The target is a ribosomal protein eL8/eL30/eS12/Gadd45 domain-containing protein from Actinopteri.

Target sequence: MQSPGKSLKEALLCAQSEDRLTVGVYESAKIMTDDPDSVSFCVLAMDEEFECDIALQIHFTLIQSFCFDNDISIVRVSDMQRLVEIVGDKAEQLEDAHCVLITNPAEGSWEDPALEKLHLFCEESRRLNDWVPEISLPER

Starting minibinder sequence: SRRRRRIRRQKRRRLIRLRNQLSILEFYYKALGEDSEEYKELIEMMEDRMAVLKQRIRELEAQ

The two are predicted to dock like this:
Amino acid sequence: MQSPGKSLKEALLCAQSEDRLTVGVYESAKIMTDDPDSVSFCVLAMDEEFECDIALQIHFTLIQSFCFDNDISIVRVSDMQRLVEIVGDKAEQLEDAHCVLITNPAEGSWEDPALEKLHLFCEESRRLNDWVPEISLPER
Amino acid sequence: SRRRRRIRRQKRRRLIRLRNQLSILEFYYKALGEDSEEYKELIEMMEDRMAVLKQRIRELEAQ
């Protein structure tokens, strides 16, 4: 299995190219509430701001609970700057990049192999009782 | 049997996770105060999620 960080970067870039990224903790919580079946993967950025912001902590708790209920694969990253570099075209929308969702592809579209590998990684992590595994995004 | 032990371990792990999530939300709910106008929408989402978690716990405990 290739590095989960490489797979995550590839999956994010693929979803970005197909306009299948949702960025922002509030926007993500809304989609999870309204249409959880549309969500394929979830990334939480748990950085220094997260540690000091009760509203952000609450949103993360809600999002994790939704992912657990709906069998949505979820990971955490600690390096917000690297995440922003990958999803960059949404930079003017990045008043909040603490949550990034990958949504389902159009019906009949090619399935992303990197995303498939991430699902397997998350399934194995849950078997080991690590429900929101940390992934380190690769440097360039 | 091996199958029965596996099912009980899975149930226990699910209960622990559900209870932990509920406890965390209850902690935050008390910290914000239910009358906070600034966080009204967030409080409503928390209330809905806590109700779901309580129901899931009741259902799992009844099995």
């Amino acid at each position: 299995m290739q590095s989960p960080g490489k797979s995550l970067k590839e999956a994010l870039l693929c979803a970005q190219s197909e306009d299948r990224l949702t960025v922002g903790v509030y926007e993500s919580a809304k989609i999870m509430t309204d249409d959880p079946d549309s969500v394929s993967f979830c990334v939480l950025a748990m950085d220094e701001e997260f540690e000091c912001d009760i509203a952000l902590q609450i949103h993360f708790t809600l999002i994790q609970s939704f992912c657990f209920d709906n069998d949505i694969s979820i990971v955490r990253v600690s390096d917000m700057q690297r995440l922003v570099e990958i999803v960059g075209d949404k930079a003017e929308q990045l008043e909040d990049a603490h949550c990034v969702l990958i949504t389902n592809p159009a019906e009949g579209s090619w399935e992303d192999p990197a995303l498939e590998k991430l699902h397997l990684f998350c399934e194995e992590s849950r078997r080991l009782n690590d429900w929101v595994p940390e992934i380190s995004l690769p440097e360039r | 049997s091996r199958r029965r032990r596996r099912i009980r371990r899975q149930k226990r792990r699910r209960l622990i996770r559900l209870r932990n999530q509920l406890s965390i939300l209850e902690f935050y709910y008390k910290a914000l105060g239910e009358d906070s106008e600034e966080y009204k929408e967030l409080i409503e989402m928390m209330e809905d999620r806590m109700a779901v978690l309580k129901q899931r716990i009741r259902e799992l405990e009844a099995q």

Every structure described here, and every gain, loss or lack of change, is computed rather than measured.

## Design 1: Arg49 to Asn

Introduced into the starting binder, our first parent, the replacement of arginine 49 with asparagine severely impairs predicted binding. Arg49, on the binder's second helix, lies against the target's Leu62, Ser65 and Phe66, hydrogen-bonds to Ser65 and forms a salt bridge with Asp69. The variant cannot be placed reliably on the target. Short, polar asparagine probably supplies neither the reach nor the nonpolar surface of arginine.

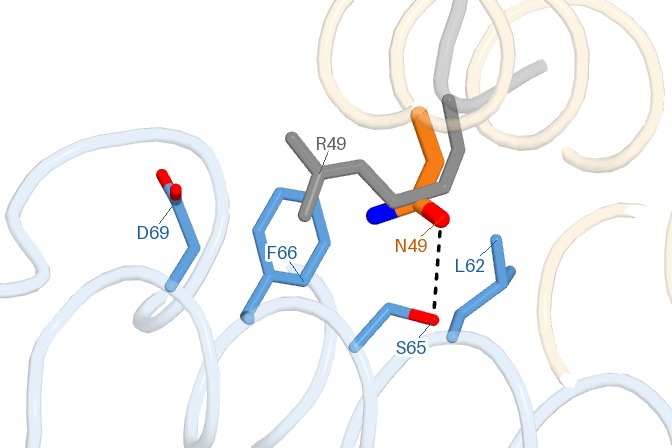
Arginine 49 (gray) to asparagine (orange), with the target's Leu62, Ser65, Phe66 and Asp69 in blue. Only one of the repeated predictions is pictured each time, with dashes for its possible hydrogen bonds; a bond that most other predictions lack is treated as absent in the text.

## Design 2: Arg49 to Met

With arginine 49 changed to methionine, the target is predicted to be engaged far worse than by the parent. Again no dependable binding arrangement emerges. Methionine resembles arginine's hydrocarbon stem but lacks its charged tip, which suggests that this particular parent relies on the polar links to the target's Ser65 and Asp69.

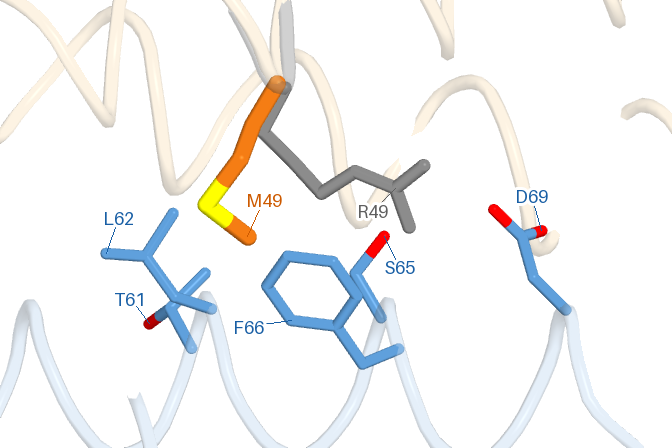
Arginine 49 to methionine, overlaid on the parent's pose, near the target's Leu62, Ser65, Phe66 and Asp69.

## Design 3: Positions 41, 42 and 49

This design tries glutamate 41 to aspartate, leucine 42 to isoleucine and arginine 49 to histidine; modelled binding drops sharply. On the binder's second helix, the shorter Asp41 loses the hydrogen bond to target Tyr26 and only grazes it, while Ile42 keeps leucine's contacts. His49 still rests on the target's Leu62, Ser65 and Phe66, but without arginine's hydrogen bonds or salt bridge. The lost polar links are plausible causes, although no single replacement can be blamed.

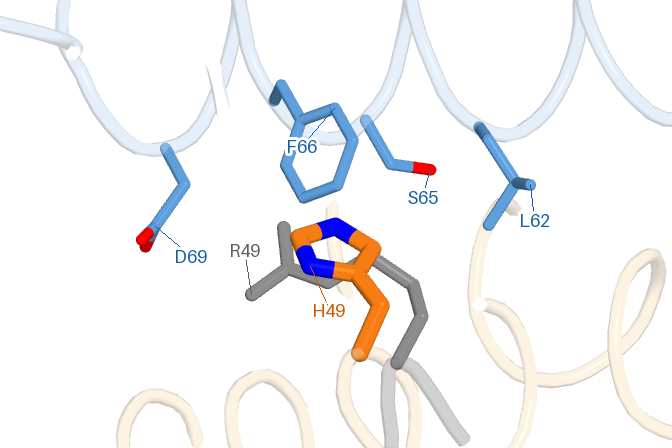
Arginine 49 to histidine, with the target's Leu62, Ser65, Phe66 and Asp69.

## Design 4: Leu42 to Arg

Next to the parent, the leucine 42 to arginine variant is predicted to bind far worse. The binder's Leu42 sits against Ala55, Ile58 and His59 on a target helix. A long, positively charged side chain may be hard to accommodate there, but the variant yields no trustworthy complex in which to check.

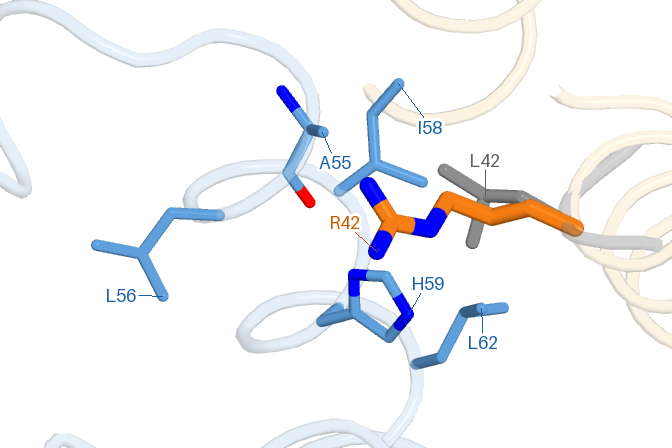
Leucine 42 to arginine, overlaid on the parent's pose, near the target's Ala55, Ile58 and His59.

## Design 5: Arg17 to Pro

Arginine 17 to proline, compared with the parent, comes out about equivalent in predicted binding. Both residues, on the binder's first helix, touch the target's Phe68 and Trp131, so these aromatic rings do not seem to require a positive partner. Proline usually strains a helix, which might offset any benefit from its nonpolar ring. The parent stays.

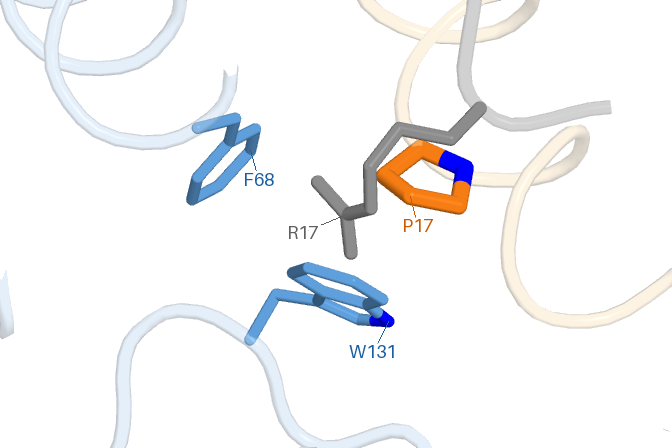
Arginine 17 to proline, beside the target's Phe68 and Trp131.

## Design 6: Leu42 to Tyr

What leucine 42 to tyrosine does is greatly reduce predicted binding. As with arginine here, the binder finds no convincing placement. The two side chains differ in chemistry but are both larger than leucine, so limited room beside the target's Ala55, Ile58 and His59 is a reasonable inference.

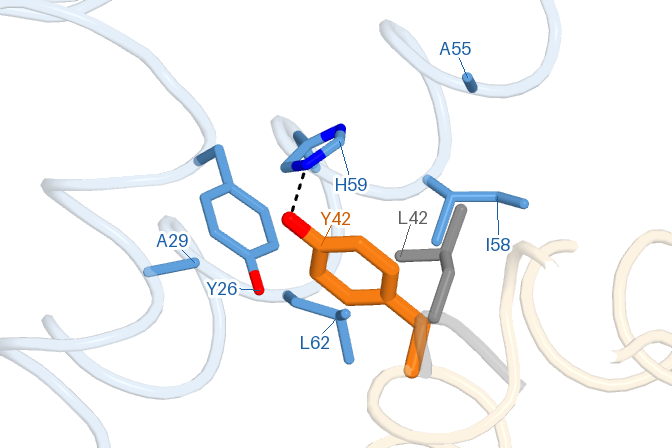
Leucine 42 to tyrosine, among target residues including Tyr26, Ala55, Ile58 and His59.

## Design 7: Leu25 to Ser

When introduced into this binder, leucine 25 to serine strongly impairs predicted binding. Leu25 reaches from the first helix to the target's Thr61 and Leu62, whereas serine only brushes Thr61. The small hydroxyl side chain probably leaves uncovered a patch that leucine shields from water.

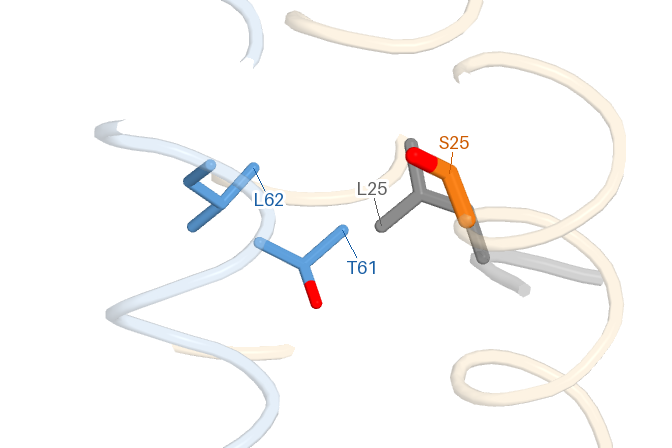
Leucine 25 to serine, with the target's Thr61 and Leu62.

## Design 8: Arg56 to Met

With arginine 56 changed to methionine, the target is expected to be engaged about as well as by the parent. Met56, late in the second helix, still touches target Asp69 but cannot form arginine's salt bridge. Meanwhile, binder Gln21 gains a hydrogen bond to target Ser65. Either the bridge matters little or the new bond compensates; the replacement is not kept.

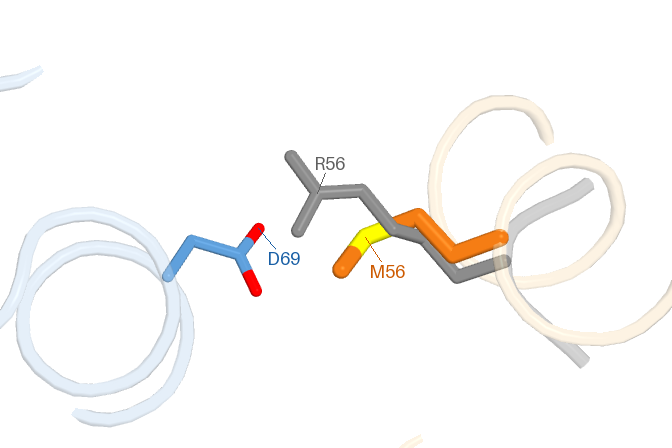
Arginine 56 to methionine, next to the target's Asp69.

## Design 9: Arg17 to Ile

This design tries arginine 17 to isoleucine; modelled binding rises. Ile17 meets the same target residues, Phe68 and Trp131, but its neighbours do more: the binder's Arg14 and Leu18 now touch Phe68, and its Gln21 hydrogen-bonds to target Ser65. A branched hydrophobic side chain plausibly settles onto the aromatic patch without proline's cost to the helix. This design becomes the parent.

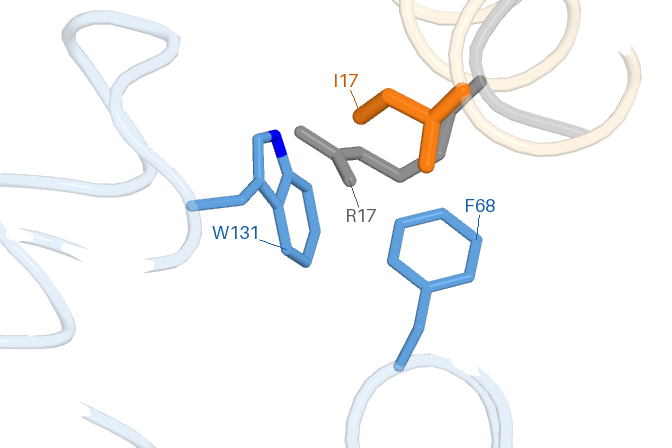
Arginine 17 to isoleucine, beside the target's Phe68 and Trp131.

## Design 10: Leu18 to Tyr

Next to the new parent, the leucine 18 to tyrosine variant is predicted to bind about equally well. Tyr18 preserves leucine's contact with target Phe68 and adds a hydrogen bond to target Asp69. Such a bond may bring little because both partners must give up bonds to water. Leu18 stays in the parent.

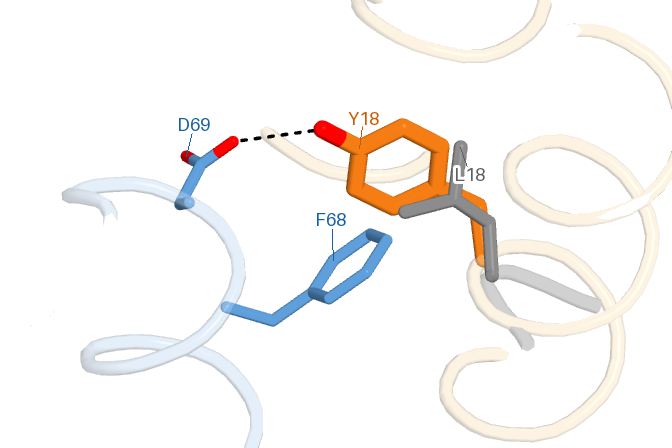
Leucine 18 to tyrosine, with the target's Phe68 and Asp69.

## Design 11: Arg49 to Met alongside Ile17

Arginine 49 to methionine, set against the parent carrying Ile17, comes out better in predicted binding. Met49 keeps the packing against the target's Leu62, Ser65 and Phe66 while giving up the hydrogen bond to Ser65 and the salt bridge with Asp69. Elsewhere, binder Arg14 trades packing on target Phe68 for a hydrogen bond to its backbone, touches target Trp131 and forms a salt bridge with target Asp71. Binder Glu41 loses its hydrogen bond to target Tyr26.

Recall that the same replacement is very damaging in design 2, whose parent differs only at position 17. Perhaps Ile17 secures the first helix well enough that arginine's polar links become dispensable, letting methionine's fit to a largely nonpolar patch pay off. Met49 is carried forward.

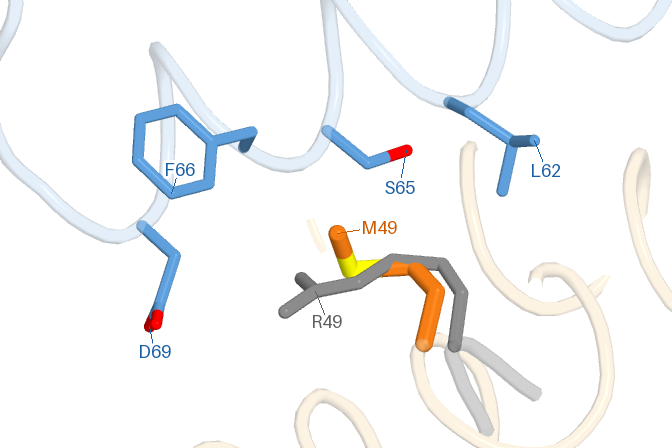
Arginine 49 to methionine, with the target's Leu62, Ser65, Phe66 and Asp69.

## Design 12: Tyr28 to Leu

The effect of tyrosine 28 to leucine is a large reduction in predicted binding. On the first helix, Tyr28 covers the target's Ile54, Gln57 and Ile58 and hydrogen-bonds to Gln57. Leu28 instead meets the target's Thr61 and Leu62, suggesting that the binder has shifted. The broad ring and its hydroxyl may help hold the helices in register.

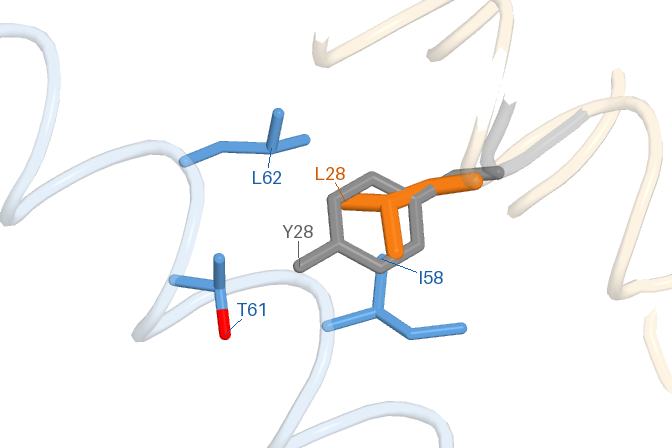
Tyrosine 28 to leucine, with the parent overlaid on the new pose, near the target's Ile58, Thr61 and Leu62.

## Design 13: Arg6 to Lys

Introduced into the parent, arginine 6 to lysine has essentially no effect on predicted binding. Arg6, early in the first helix, only skims target Arg127, and lysine makes no lasting contact. There seems to be little to lose here, and the positive charge is preserved. The parent is unchanged.

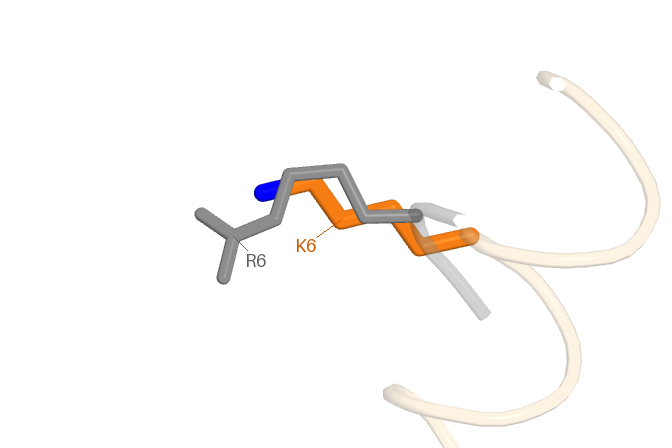
Arginine 6 to lysine, with the parent overlaid on the new pose and no target residue near enough to draw.

## Design 14: Ile16 to Arg

With isoleucine 16 changed to arginine, the target is predicted to be engaged much worse than by the parent. Neither residue touches the target consistently, so direct contacts do not explain the result. However, binder Arg13 loses contact with target Asn129, and binder Arg14 with target Trp131. Another charge in this arginine-rich stretch may disturb how the first helix sits.

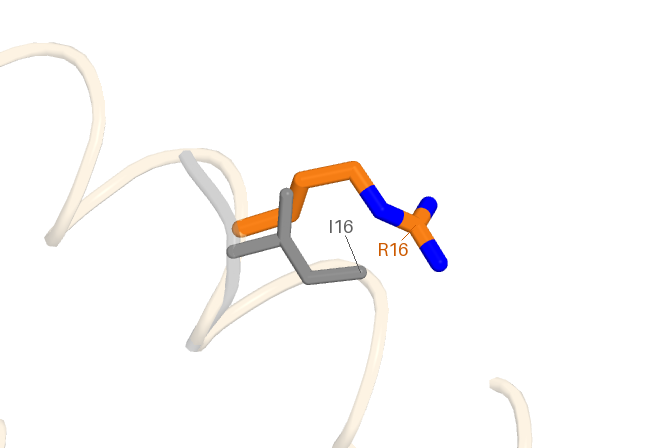
Isoleucine 16 to arginine, with the parent overlaid on the new pose and no target residue near enough to draw.

## Design 15: Gln21 to Lys

This design tries glutamine 21 to lysine; computed binding falls steeply. The parent's Gln21 hydrogen-bonds to target Ser65 and the backbone of target Thr61, and rests against Ser65 and Phe68. With lysine, the binder's placement becomes uncertain. A neutral amide can both donate and accept hydrogen bonds, which probably suits this spot better than a longer, charged side chain that only donates.

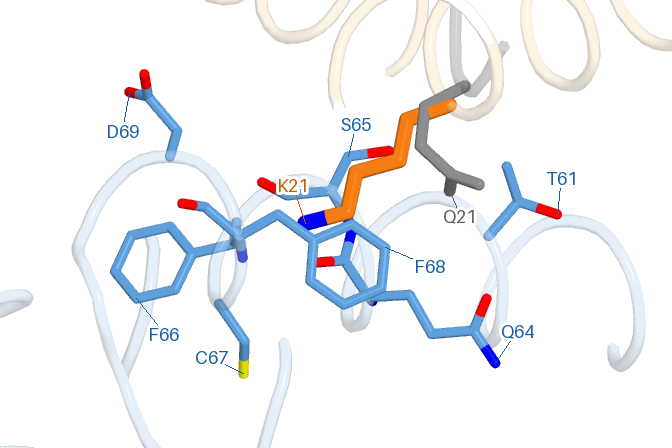
Glutamine 21 to lysine, overlaid on the parent's pose, near the target's Thr61, Gln64, Ser65 and Phe68.

## Design 16: Positions 18, 42 and 54

Next to the parent, the variant combining leucine 18 to phenylalanine, leucine 42 to glutamate and lysine 54 to arginine is predicted to bind better. Phe18 keeps the contact with target Phe68 and extends to target Asp69. Glu42 meets the target's Ala55, Ile58 and His59, as leucine does, while binder position 54 has no persistent contact before or after. The binder's Arg13 and Tyr39 gain packing against the target's Arg127 and Ile54, respectively, although its Arg14 loses its links to Phe68 and Trp131.

The larger ring at 18 may improve packing, and glutamate may fit where bulkier arginine and tyrosine seem not to, but the contributions cannot be separated. All three replacements pass into the new parent.

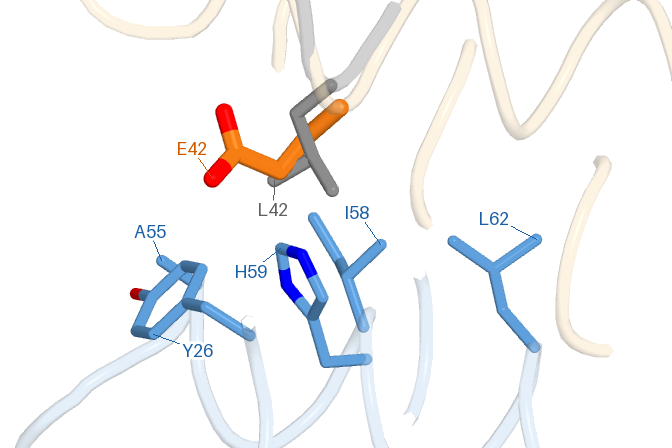
Leucine 42 to glutamate, among the target's Tyr26, Ala55, Ile58, His59 and Leu62.

## Design 17: Ile24 to Val

Isoleucine 24 to valine, compared with the parent, gives roughly equivalent predicted binding. Both branched side chains reach from the first helix to target Thr61, so isoleucine's extra carbon appears to add little. The parent keeps Ile24.

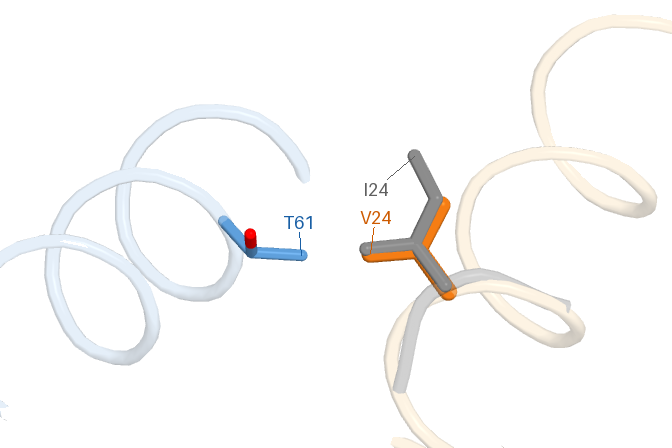
Isoleucine 24 to valine, next to the target's Thr61.

## Design 18: Positions 17, 48 and 49

What isoleucine 17 to proline, aspartate 48 to glutamate and methionine 49 to glutamine do together is reduce predicted binding. Pro17 still touches the target's Phe68 and Trp131, and neither residue at binder position 48 makes a stable contact. Gln49 retains methionine's packing and hydrogen-bonds to target Ser65, while binder Gln21 loses its own bond to that serine. Binder Arg13 exchanges packing on the target's Arg127 and Asn129 for a hydrogen bond to the Arg127 backbone. Removing the previously helpful Ile17 and Met49 is a likely cause, though neither change is isolated here. The parent stands.

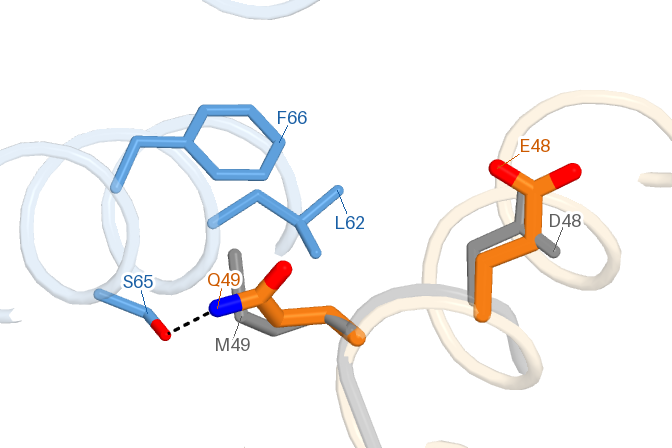
Methionine 49 to glutamine and aspartate 48 to glutamate, with the target's Leu62, Ser65 and Phe66.

## What the predictions favor

The best overall is design 16, which has a confidently modelled interface and is predicted to bind far better than the starting binder. It differs from the start by carrying Ile17, Phe18, Glu42, Met49 and Arg54.

Final sequence: SRRRRRIRRQKRRRLIIFRNQLSILEFYYKALGEDSEEYKEEIEMMEDMMAVLRQRIRELEAQ

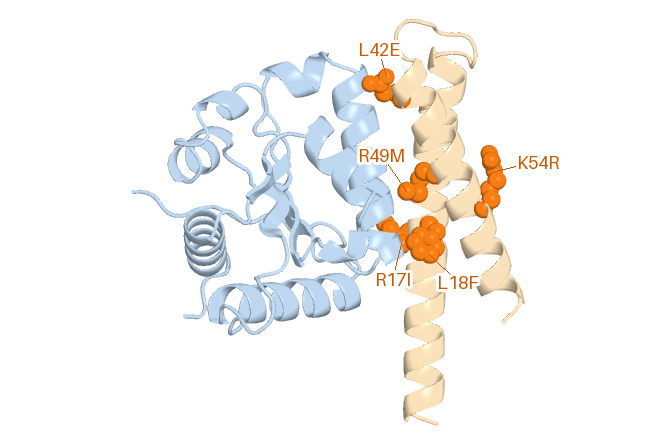
The final complex, with the target in pale blue, the binder in pale orange and the side chains that differ from the start as orange spheres.

The predictions favor a binder whose two helices cover the target's helical stretch from Ile54 to Asp69, largely through nonpolar packing. On the first helix, they favor isoleucine at 17 against target Phe68 and Trp131, a glutamine amide at 21 for target Thr61 and Ser65, leucine at 25 over target Thr61 and Leu62, and tyrosine at 28 by target Ile54, Gln57 and Ile58. Binder position 18 accepts leucine or an aromatic ring, and 24 accepts isoleucine or valine.

On the second helix, they favor a medium-sized side chain at 42, either leucine or, alongside Phe18 and Arg54, glutamate. Position 49 needs a long side chain across target Leu62, Ser65 and Phe66: arginine in the starting context, and preferably methionine once Ile17 is present. The salt bridge from binder Arg56 appears dispensable, at least in the starting binder.

The predictions argue against bulky residues at binder position 42, serine at 25, leucine at 28, lysine at 21 and, at least in the starting context, asparagine at 49. They also disfavor arginine at 16, even though that position has no regular contact with the target.